Side-chain choices in a minibinder against a DUF559 domain

A binder at this site has two kinds of chemistry to satisfy: a strand whose backbone offers hydrogen bonds, and a neighbouring patch of aliphatic and aromatic side chains, with charged residues nearby. The target is a DUF559 domain-containing protein from the bacterial candidate phyla, possibly a single domain of it. All structures and binding effects described here are computed, and none has been measured.

Target sequence: MYHRIITNANDGHKCDSISEAIIDNWLSKNKIPHERNKSYPNSKHLADWILPEKNIFVEYFGLARDSKRYDETIKLKRNICRKSGIKLIEIYPENVYPVLSLDKILKRA

Starting binder, 81 residues: QSEFEEKERLAKELLKEGENKKVHKKGNLVFIQFTVKGDSFILAYDPDKNKLLAILIYPADEDPSPFFDYFIALIESLLKQ

Predicted starting complex, target first:
Amino acid sequence: MYHRIITNANDGHKCDSISEAIIDNWLSKNKIPHERNKSYPNSKHLADWILPEKNIFVEYFGLARDSKRYDETIKLKRNICRKSGIKLIEIYPENVYPVLSLDKILKRA
Amino acid sequence: QSEFEEKERLAKELLKEGENKKVHKKGNLVFIQFTVKGDSFILAYDPDKNKLLAILIYPADEDPSPFFDYFIALIESLLKQ
Repeated sequence: MYHRIITNANDGHKCDSISEAIIDNWLSKNKIPHERNKSYPNSKHLADWILPEKNIFVEYFGLARDSKRYDETIKLKRNICRKSGIKLIEIYPENVYPVLSLDKILKRA
Repeated sequence: QSEFEEKERLAKELLKEGENKKVHKKGNLVFIQFTVKGDSFILAYDPDKNKLLAILIYPADEDPSPFFDYFIALIESLLKQ
């Protein structure tokens, strides 16, 4: 189904999906400093979040395994982070729905 | 942030004009479904906080039923965070 969702995270960050708002609120609730939509090094691609005190990029890959083009972009982002010494934390739909399971992924960050 | 507030204002105005209004309740949450011309809307509302949580927009000729349980579950999860 084609659709559009408009919502906000509790910290006032604009989010393009409910899953991103859930993750943003989780970060705020756990008092993890975060910023939205920062550029990858030497690229026009944006990271969903950066954890600035730790130089960590966080991505919600909500369309993973939906298209070849999307999956190639995931591989590109991994490669940029590897080459730049940036830790990339990848969050997938299974980490958000039907049960939110971010502790293992984000609390060790 | 003013963009969501502007969209919230527009959604309330569109609700006044909406056709085929349906109200669904899940726990404390209220989901208001309606159609304006070729677009259908579902407003996810928390009446305890008097707050609009999300606006779902989809084509009026589509059936949201397969998506609706997923949408509700995500809104419930959003509130827990």

Initially, the binder's fourth strand pairs with the target strand around Arg4 to Thr7. Its second helix covers target Ile18, Ile22 and Tyr97, and its first helix lies near target Ile6 and Lys14. Each round makes substitutions in the incumbent, the best binder so far, and is judged against it.

Round 1 makes Ser77Ile in the second helix, where the serine only grazes target Ile22. Predicted binding is stronger, and the variant becomes the incumbent. The isoleucine packs against target Ile22 and Leu100, while binder Gln81 gains hydrogen bonds to the target's Ile22 backbone and Asn25. A larger nonpolar side chain probably covers this greasy surface better than a small hydroxyl can.

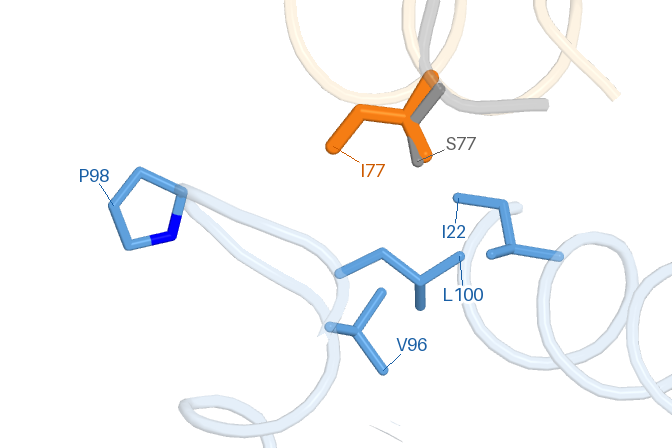
Ser77Ile beside target Ile22, Val96, Pro98 and Leu100, with the old side chain gray, the new one orange and target residues blue. In every panel, a dashed line is a polar contact in that particular model; the text goes by what most predictions agree on, which may be fewer bonds.

Round 2 combines Leu53Val/Leu74Phe. Leu53, in the pairing strand, makes a backbone hydrogen bond to target Thr7, and Leu74, in the second helix, contacts target Ile18, Ile22 and Tyr97. The pair ranks far lower. Val53 keeps the hydrogen bond, while Phe74 trades target Ile22 for Val96 and binder Phe71 moves off target Ile18. The ring may disturb the helix's fit, but the valine could equally be responsible.

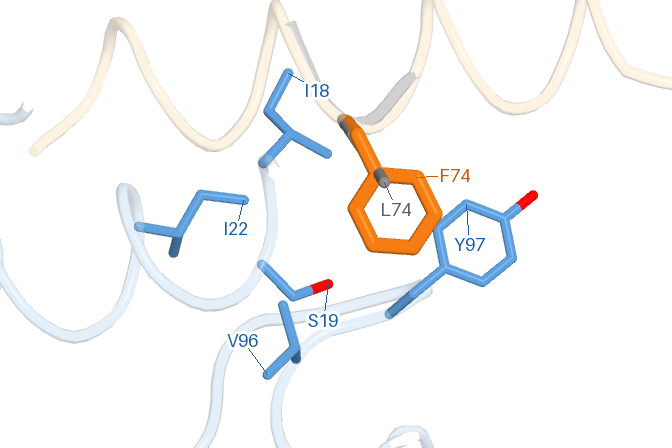
Leu74Phe with target Ile18, Ser19, Ile22, Val96 and Tyr97.

In round 3, Glu62Lys/Phe71Lys changes a loop residue touching target Met1 and a helix residue resting on target Ile18. Predicted binding is much weaker. Lys62 finds no lasting partner, Lys71 still reaches Ile18, and the bond from binder Leu53 to target Thr7 disappears. A charge against a hydrophobic surface is a plausible cost, although the charge reversal in the loop may contribute.

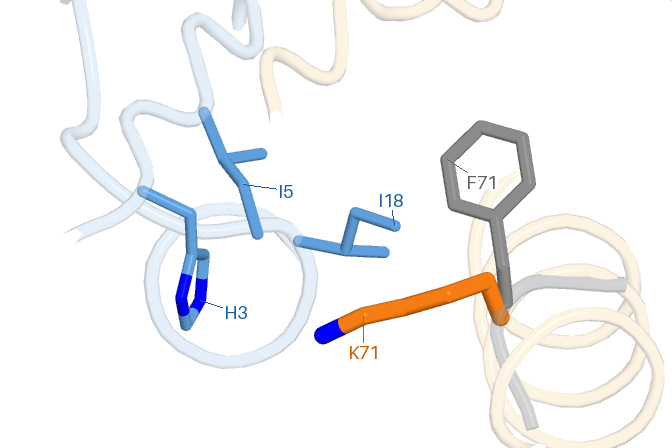
Phe71Lys with target His3, Ile5 and Ile18.

Round 4 tests Asp63Ile, at a loop position that just brushes target Met1. It ranks higher and is carried forward with Ile77. The isoleucine has no steady contact with the target, but binder Pro59 now meets target Met1 and His3, and binder Lys7 meets target Thr7. The benefit seems indirect, perhaps through a change in loop shape.

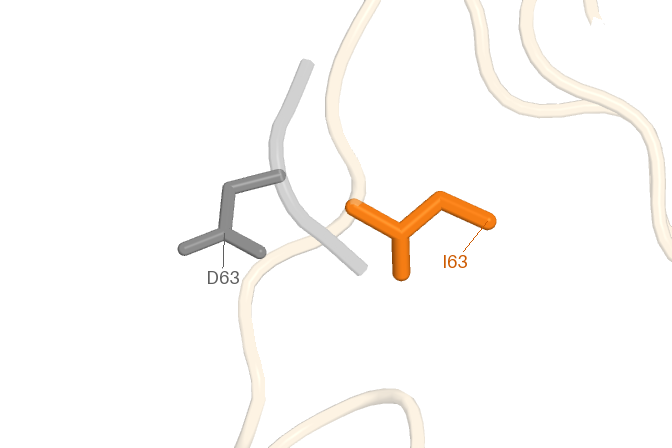
Asp63Ile, with no target residue near enough to be drawn.

Round 5 introduces Leu56Trp in the pairing strand, where the leucine lies against target His3 and Ile5. The design falls far below the incumbent. It cannot be placed on the target with confidence, so there are no new contacts to interpret. The indole may be too large for the space.

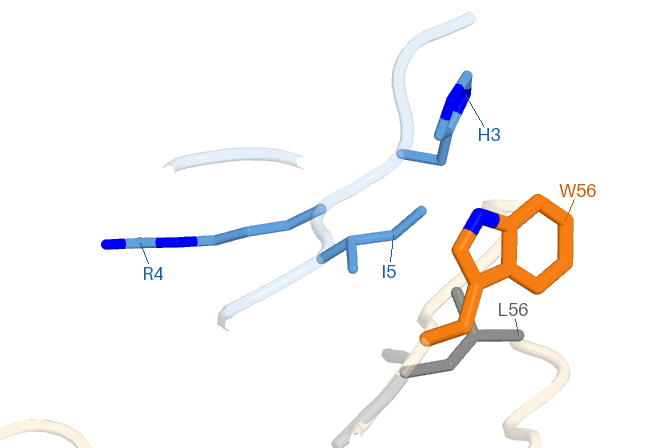
Leu56Trp with target His3, Arg4 and Ile5.

Round 6 makes Ile55Trp, replacing a residue whose backbone hydrogen-bonds to that of target Ile6. Predicted binding is far weaker. Trp55 only skims target Arg4, Ile5 and Ile6, and both its own backbone bond and the one from binder Ile57 to target Arg4 are gone. The bulky ring probably keeps the strands from lying together.

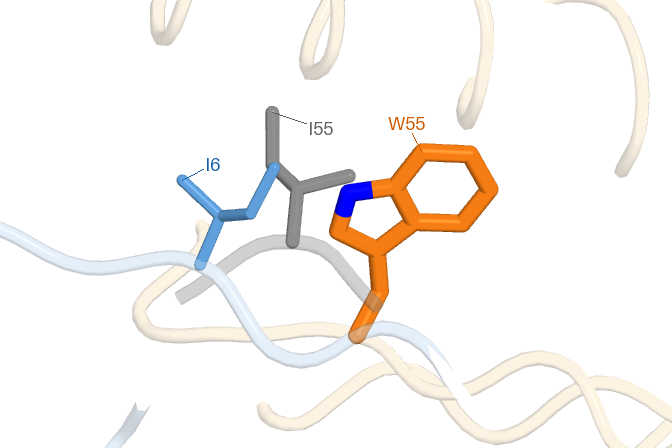
Ile55Trp beside target Ile6.

Round 7, Phe67Thr/Tyr70Leu, replaces aromatics in the second helix that touch target His3 and Tyr97, respectively. The result ranks lower. Leu70 still meets Tyr97, but Thr67 has no steady contact, and binder Leu56 also loses His3. Reduced coverage of the target's rings may explain the drop, which cannot be assigned to either substitution alone.

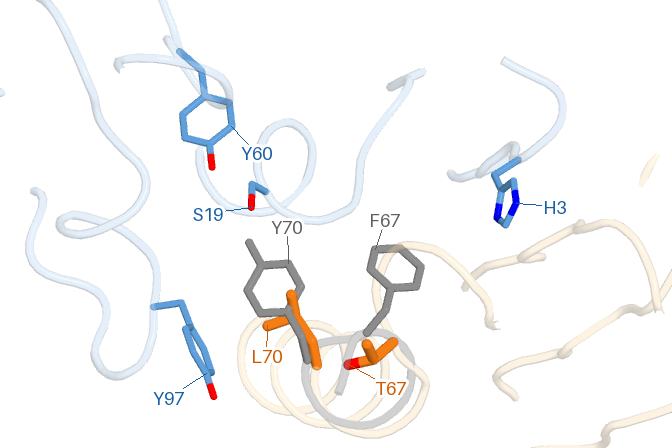
Phe67Thr/Tyr70Leu with target His3, Ser19, Tyr60 and Tyr97.

Round 8 applies Leu56Gly to the leucine that sits on target His3 and Ile5. Predicted binding weakens sharply. Glycine makes only glancing contact with target Arg4 and Ile5, and binder Ile57 stops packing against Arg4. Glycine probably leaves a gap and loosens the strand. Together with the tryptophan result, this suggests a need for a nonpolar side chain of intermediate size.

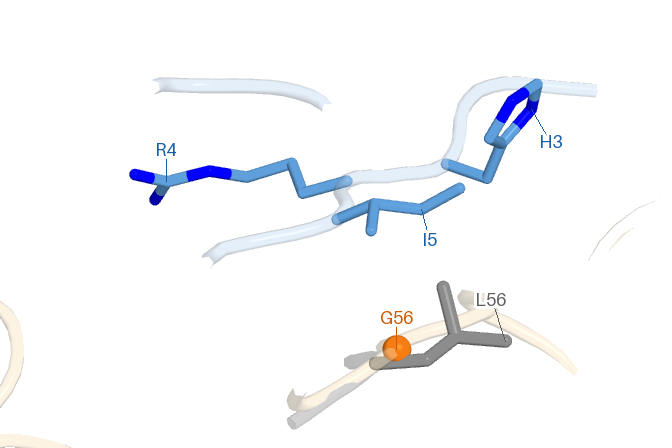
Leu56Gly with target His3, Arg4 and Ile5.

In round 9 the substitution is Leu53Thr, at the residue whose backbone bonds to target Thr7. It ranks far lower. The bond survives, although binder Lys7 and Ile57 lose packing on target Thr7 and Arg4. The contacts explain little of so large a drop. Leucine may support the binder's own structure in a way that a shorter side chain cannot.

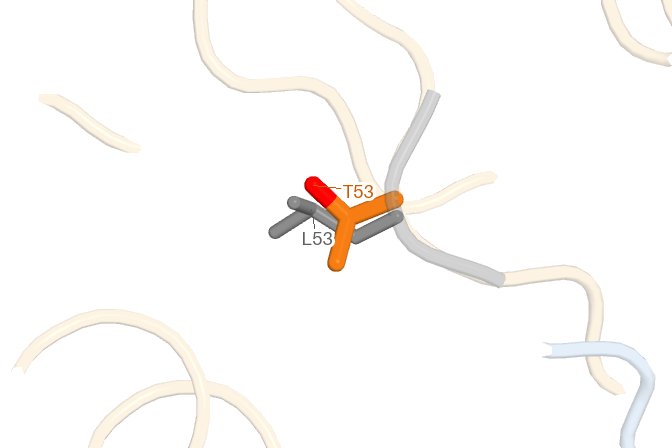
Leu53Thr, with no target residue within drawing range.

Round 10 makes Ile57Thr. This strand isoleucine both pairs with the backbone of target Arg4 and packs against that residue. Predicted binding is much weaker. The threonine scarcely reaches target His3 and Arg4, and binder Pro59 lets go of target Met1 and His3. Threonine is also branched at the beta carbon, so isoleucine's nonpolar bulk is probably what holds this end of the strand in place.

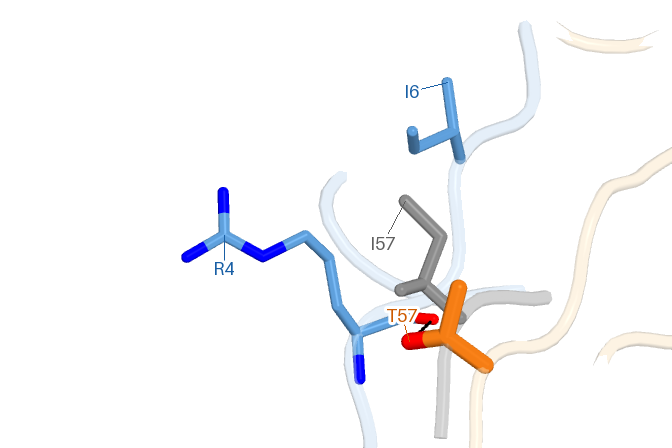
Ile57Thr with target Arg4 and Ile6.

Round 11 brings Ser2Thr/Lys7Glu to the first helix. Ser2 has no steady target contact, while Lys7 lies against target Ile6, Thr7 and Asn8. The variant ranks higher, and both substitutions join the incumbent. Thr2 remains out of steady contact, whereas Glu7 keeps Ile6 and forms a salt bridge with target Lys14. An acid plausibly suits a surface bearing Lys14 and Arg4 better than a lysine does, though its effect is not separated from the threonine's.

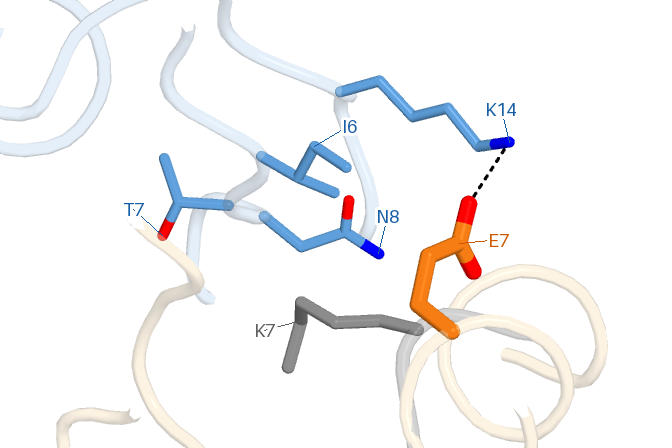
Lys7Glu with target Ile6, Thr7, Asn8 and Lys14.

Round 12 tests Pro59Asp just beyond the pairing strand, where the proline rests on target Met1, Tyr2 and His3. Predicted binding is weaker. Asp59 gains a backbone hydrogen bond with target Tyr2 but packs against that residue alone. The new bond apparently does not repay the loss of proline's broader contact and rigidity.

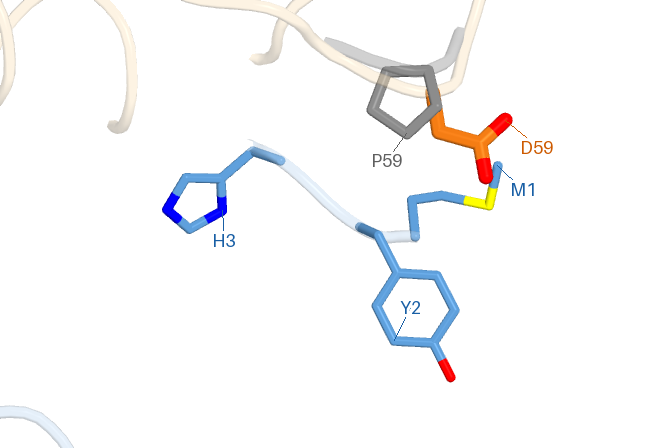
Pro59Asp with target Met1, Tyr2 and His3.

Round 13 pairs Leu56Ile/Leu74Ala. Leu56 contacts target His3 and Ile5, and Leu74 now contacts target Ile18 and Tyr97. This design ranks far below the incumbent. Ile56 retains only Ile5 and Ala74 only Ile18, while binder Phe71 loses Ile18 and binder Leu53 loses its bond to target Thr7. Packing thins in both strand and helix, and either loss could account for the result.

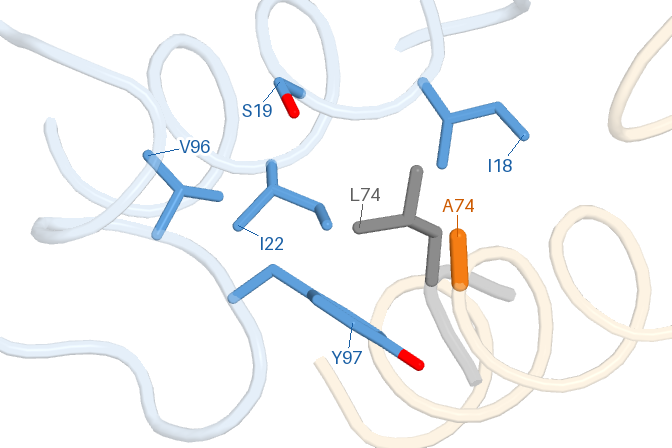
Leu74Ala with target Ile18, Ser19, Ile22, Val96 and Tyr97.

Round 14 makes Leu53Asn, again at the backbone partner of target Thr7. Predicted binding is far weaker. The asparagine loses that bond and has no steady target contact. Since threonine keeps the bond and also fares badly, the likelier common cause is the loss of leucine's hydrophobic bulk.

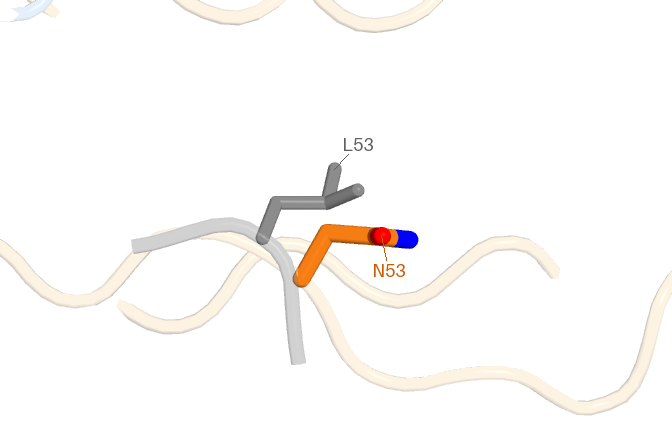
Leu53Asn, with no target residue close enough to appear.

In round 15, Ile75Val shortens a second-helix residue that packs against target Ile18. It ranks lower. The valine only just reaches Ile18, suggesting that even one methylene group matters to the fit here. Binder Gln81 regains hydrogen bonds to target Ile22 and Asn25, absent since round 11, so those bonds are a poor guide to rank.

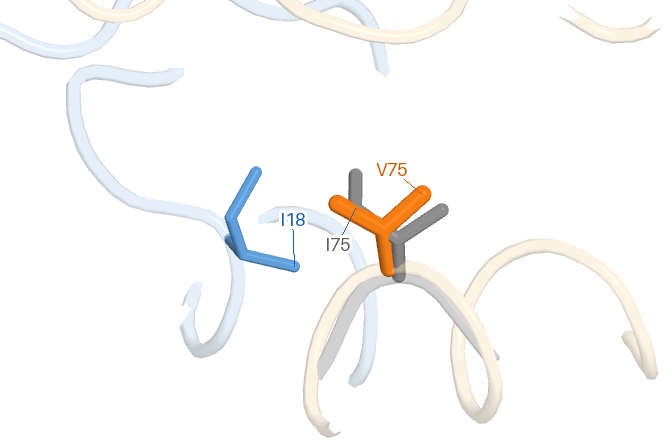
Ile75Val beside target Ile18.

Round 16 combines Leu53Glu/Leu74Met, changing the backbone partner of target Thr7 and the leucine on target Ile18 and Tyr97. Predicted binding is much weaker. Glu53 keeps its bond, and Met74 extends its reach to target Ser19 and Ile22, though binder Ala73 loses Tyr97. The earlier results at position 53 make the glutamate a likely cause, leaving the methionine's own effect unknown.

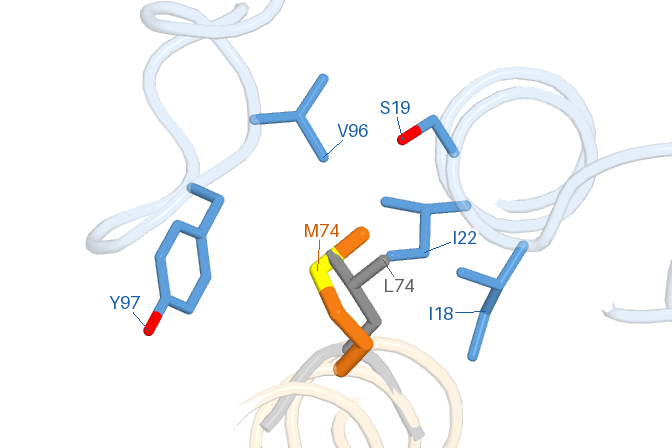
Leu74Met with target Ile18, Ser19, Ile22, Val96 and Tyr97.

Round 17 makes Ile55Val/Ala73His. Ile55 pairs with and packs against target Ile6, and Ala73 touches target Tyr97 from the second helix. The combination ranks lower. Val55 preserves the backbone bond but loses the packing, while His73 hydrogen-bonds to Tyr97 and also reaches target Pro98. Lost contact with Ile6 may outweigh those gains, or the histidine may carry its own cost.

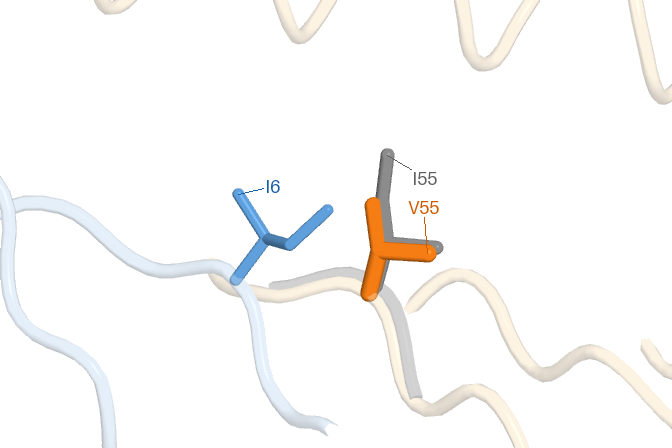
Ile55Val beside target Ile6.

The best design overall is the round 11 incumbent, carrying Ser2Thr/Lys7Glu/Asp63Ile/Ser77Ile. It ranks far higher than the starting binder, and its interface is predicted with confidence.

Final sequence: QTEFEEEERLAKELLKEGENKKVHKKGNLVFIQFTVKGDSFILAYDPDKNKLLAILIYPADEIPSPFFDYFIALIEILLKQ

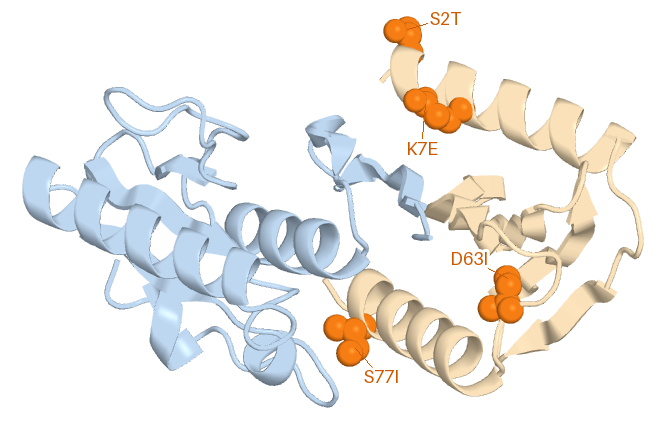
The final complex, with the target pale blue, the binder pale orange and side chains that differ from the start shown as orange spheres.

For this target, the predictions favor a binder strand that pairs with target Arg4, Ile6 and Thr7 and carries well-fitted aliphatic side chains: leucine at binder positions 53 and 56, and isoleucine at 55 and 57. Binder Pro59 follows it to cover the target's N-terminus. Along the second helix, they favor hydrophobic coverage of target Ile18, Ile22 and Leu100, notably by isoleucine at binder positions 75 and 77. Binder Phe67, Tyr70, Phe71 and Leu74 also look worth keeping, as does Glu7 facing target Lys14, although each is tested only alongside another substitution. In the binder loop, Ile63 is preferred to aspartate despite making no steady target contact.

The predictions argue against polar residues at binder positions 53 and 57, tryptophan at 55 or 56, glycine at 56, shortening the side chain at 75, and giving up close packing for an added hydrogen bond.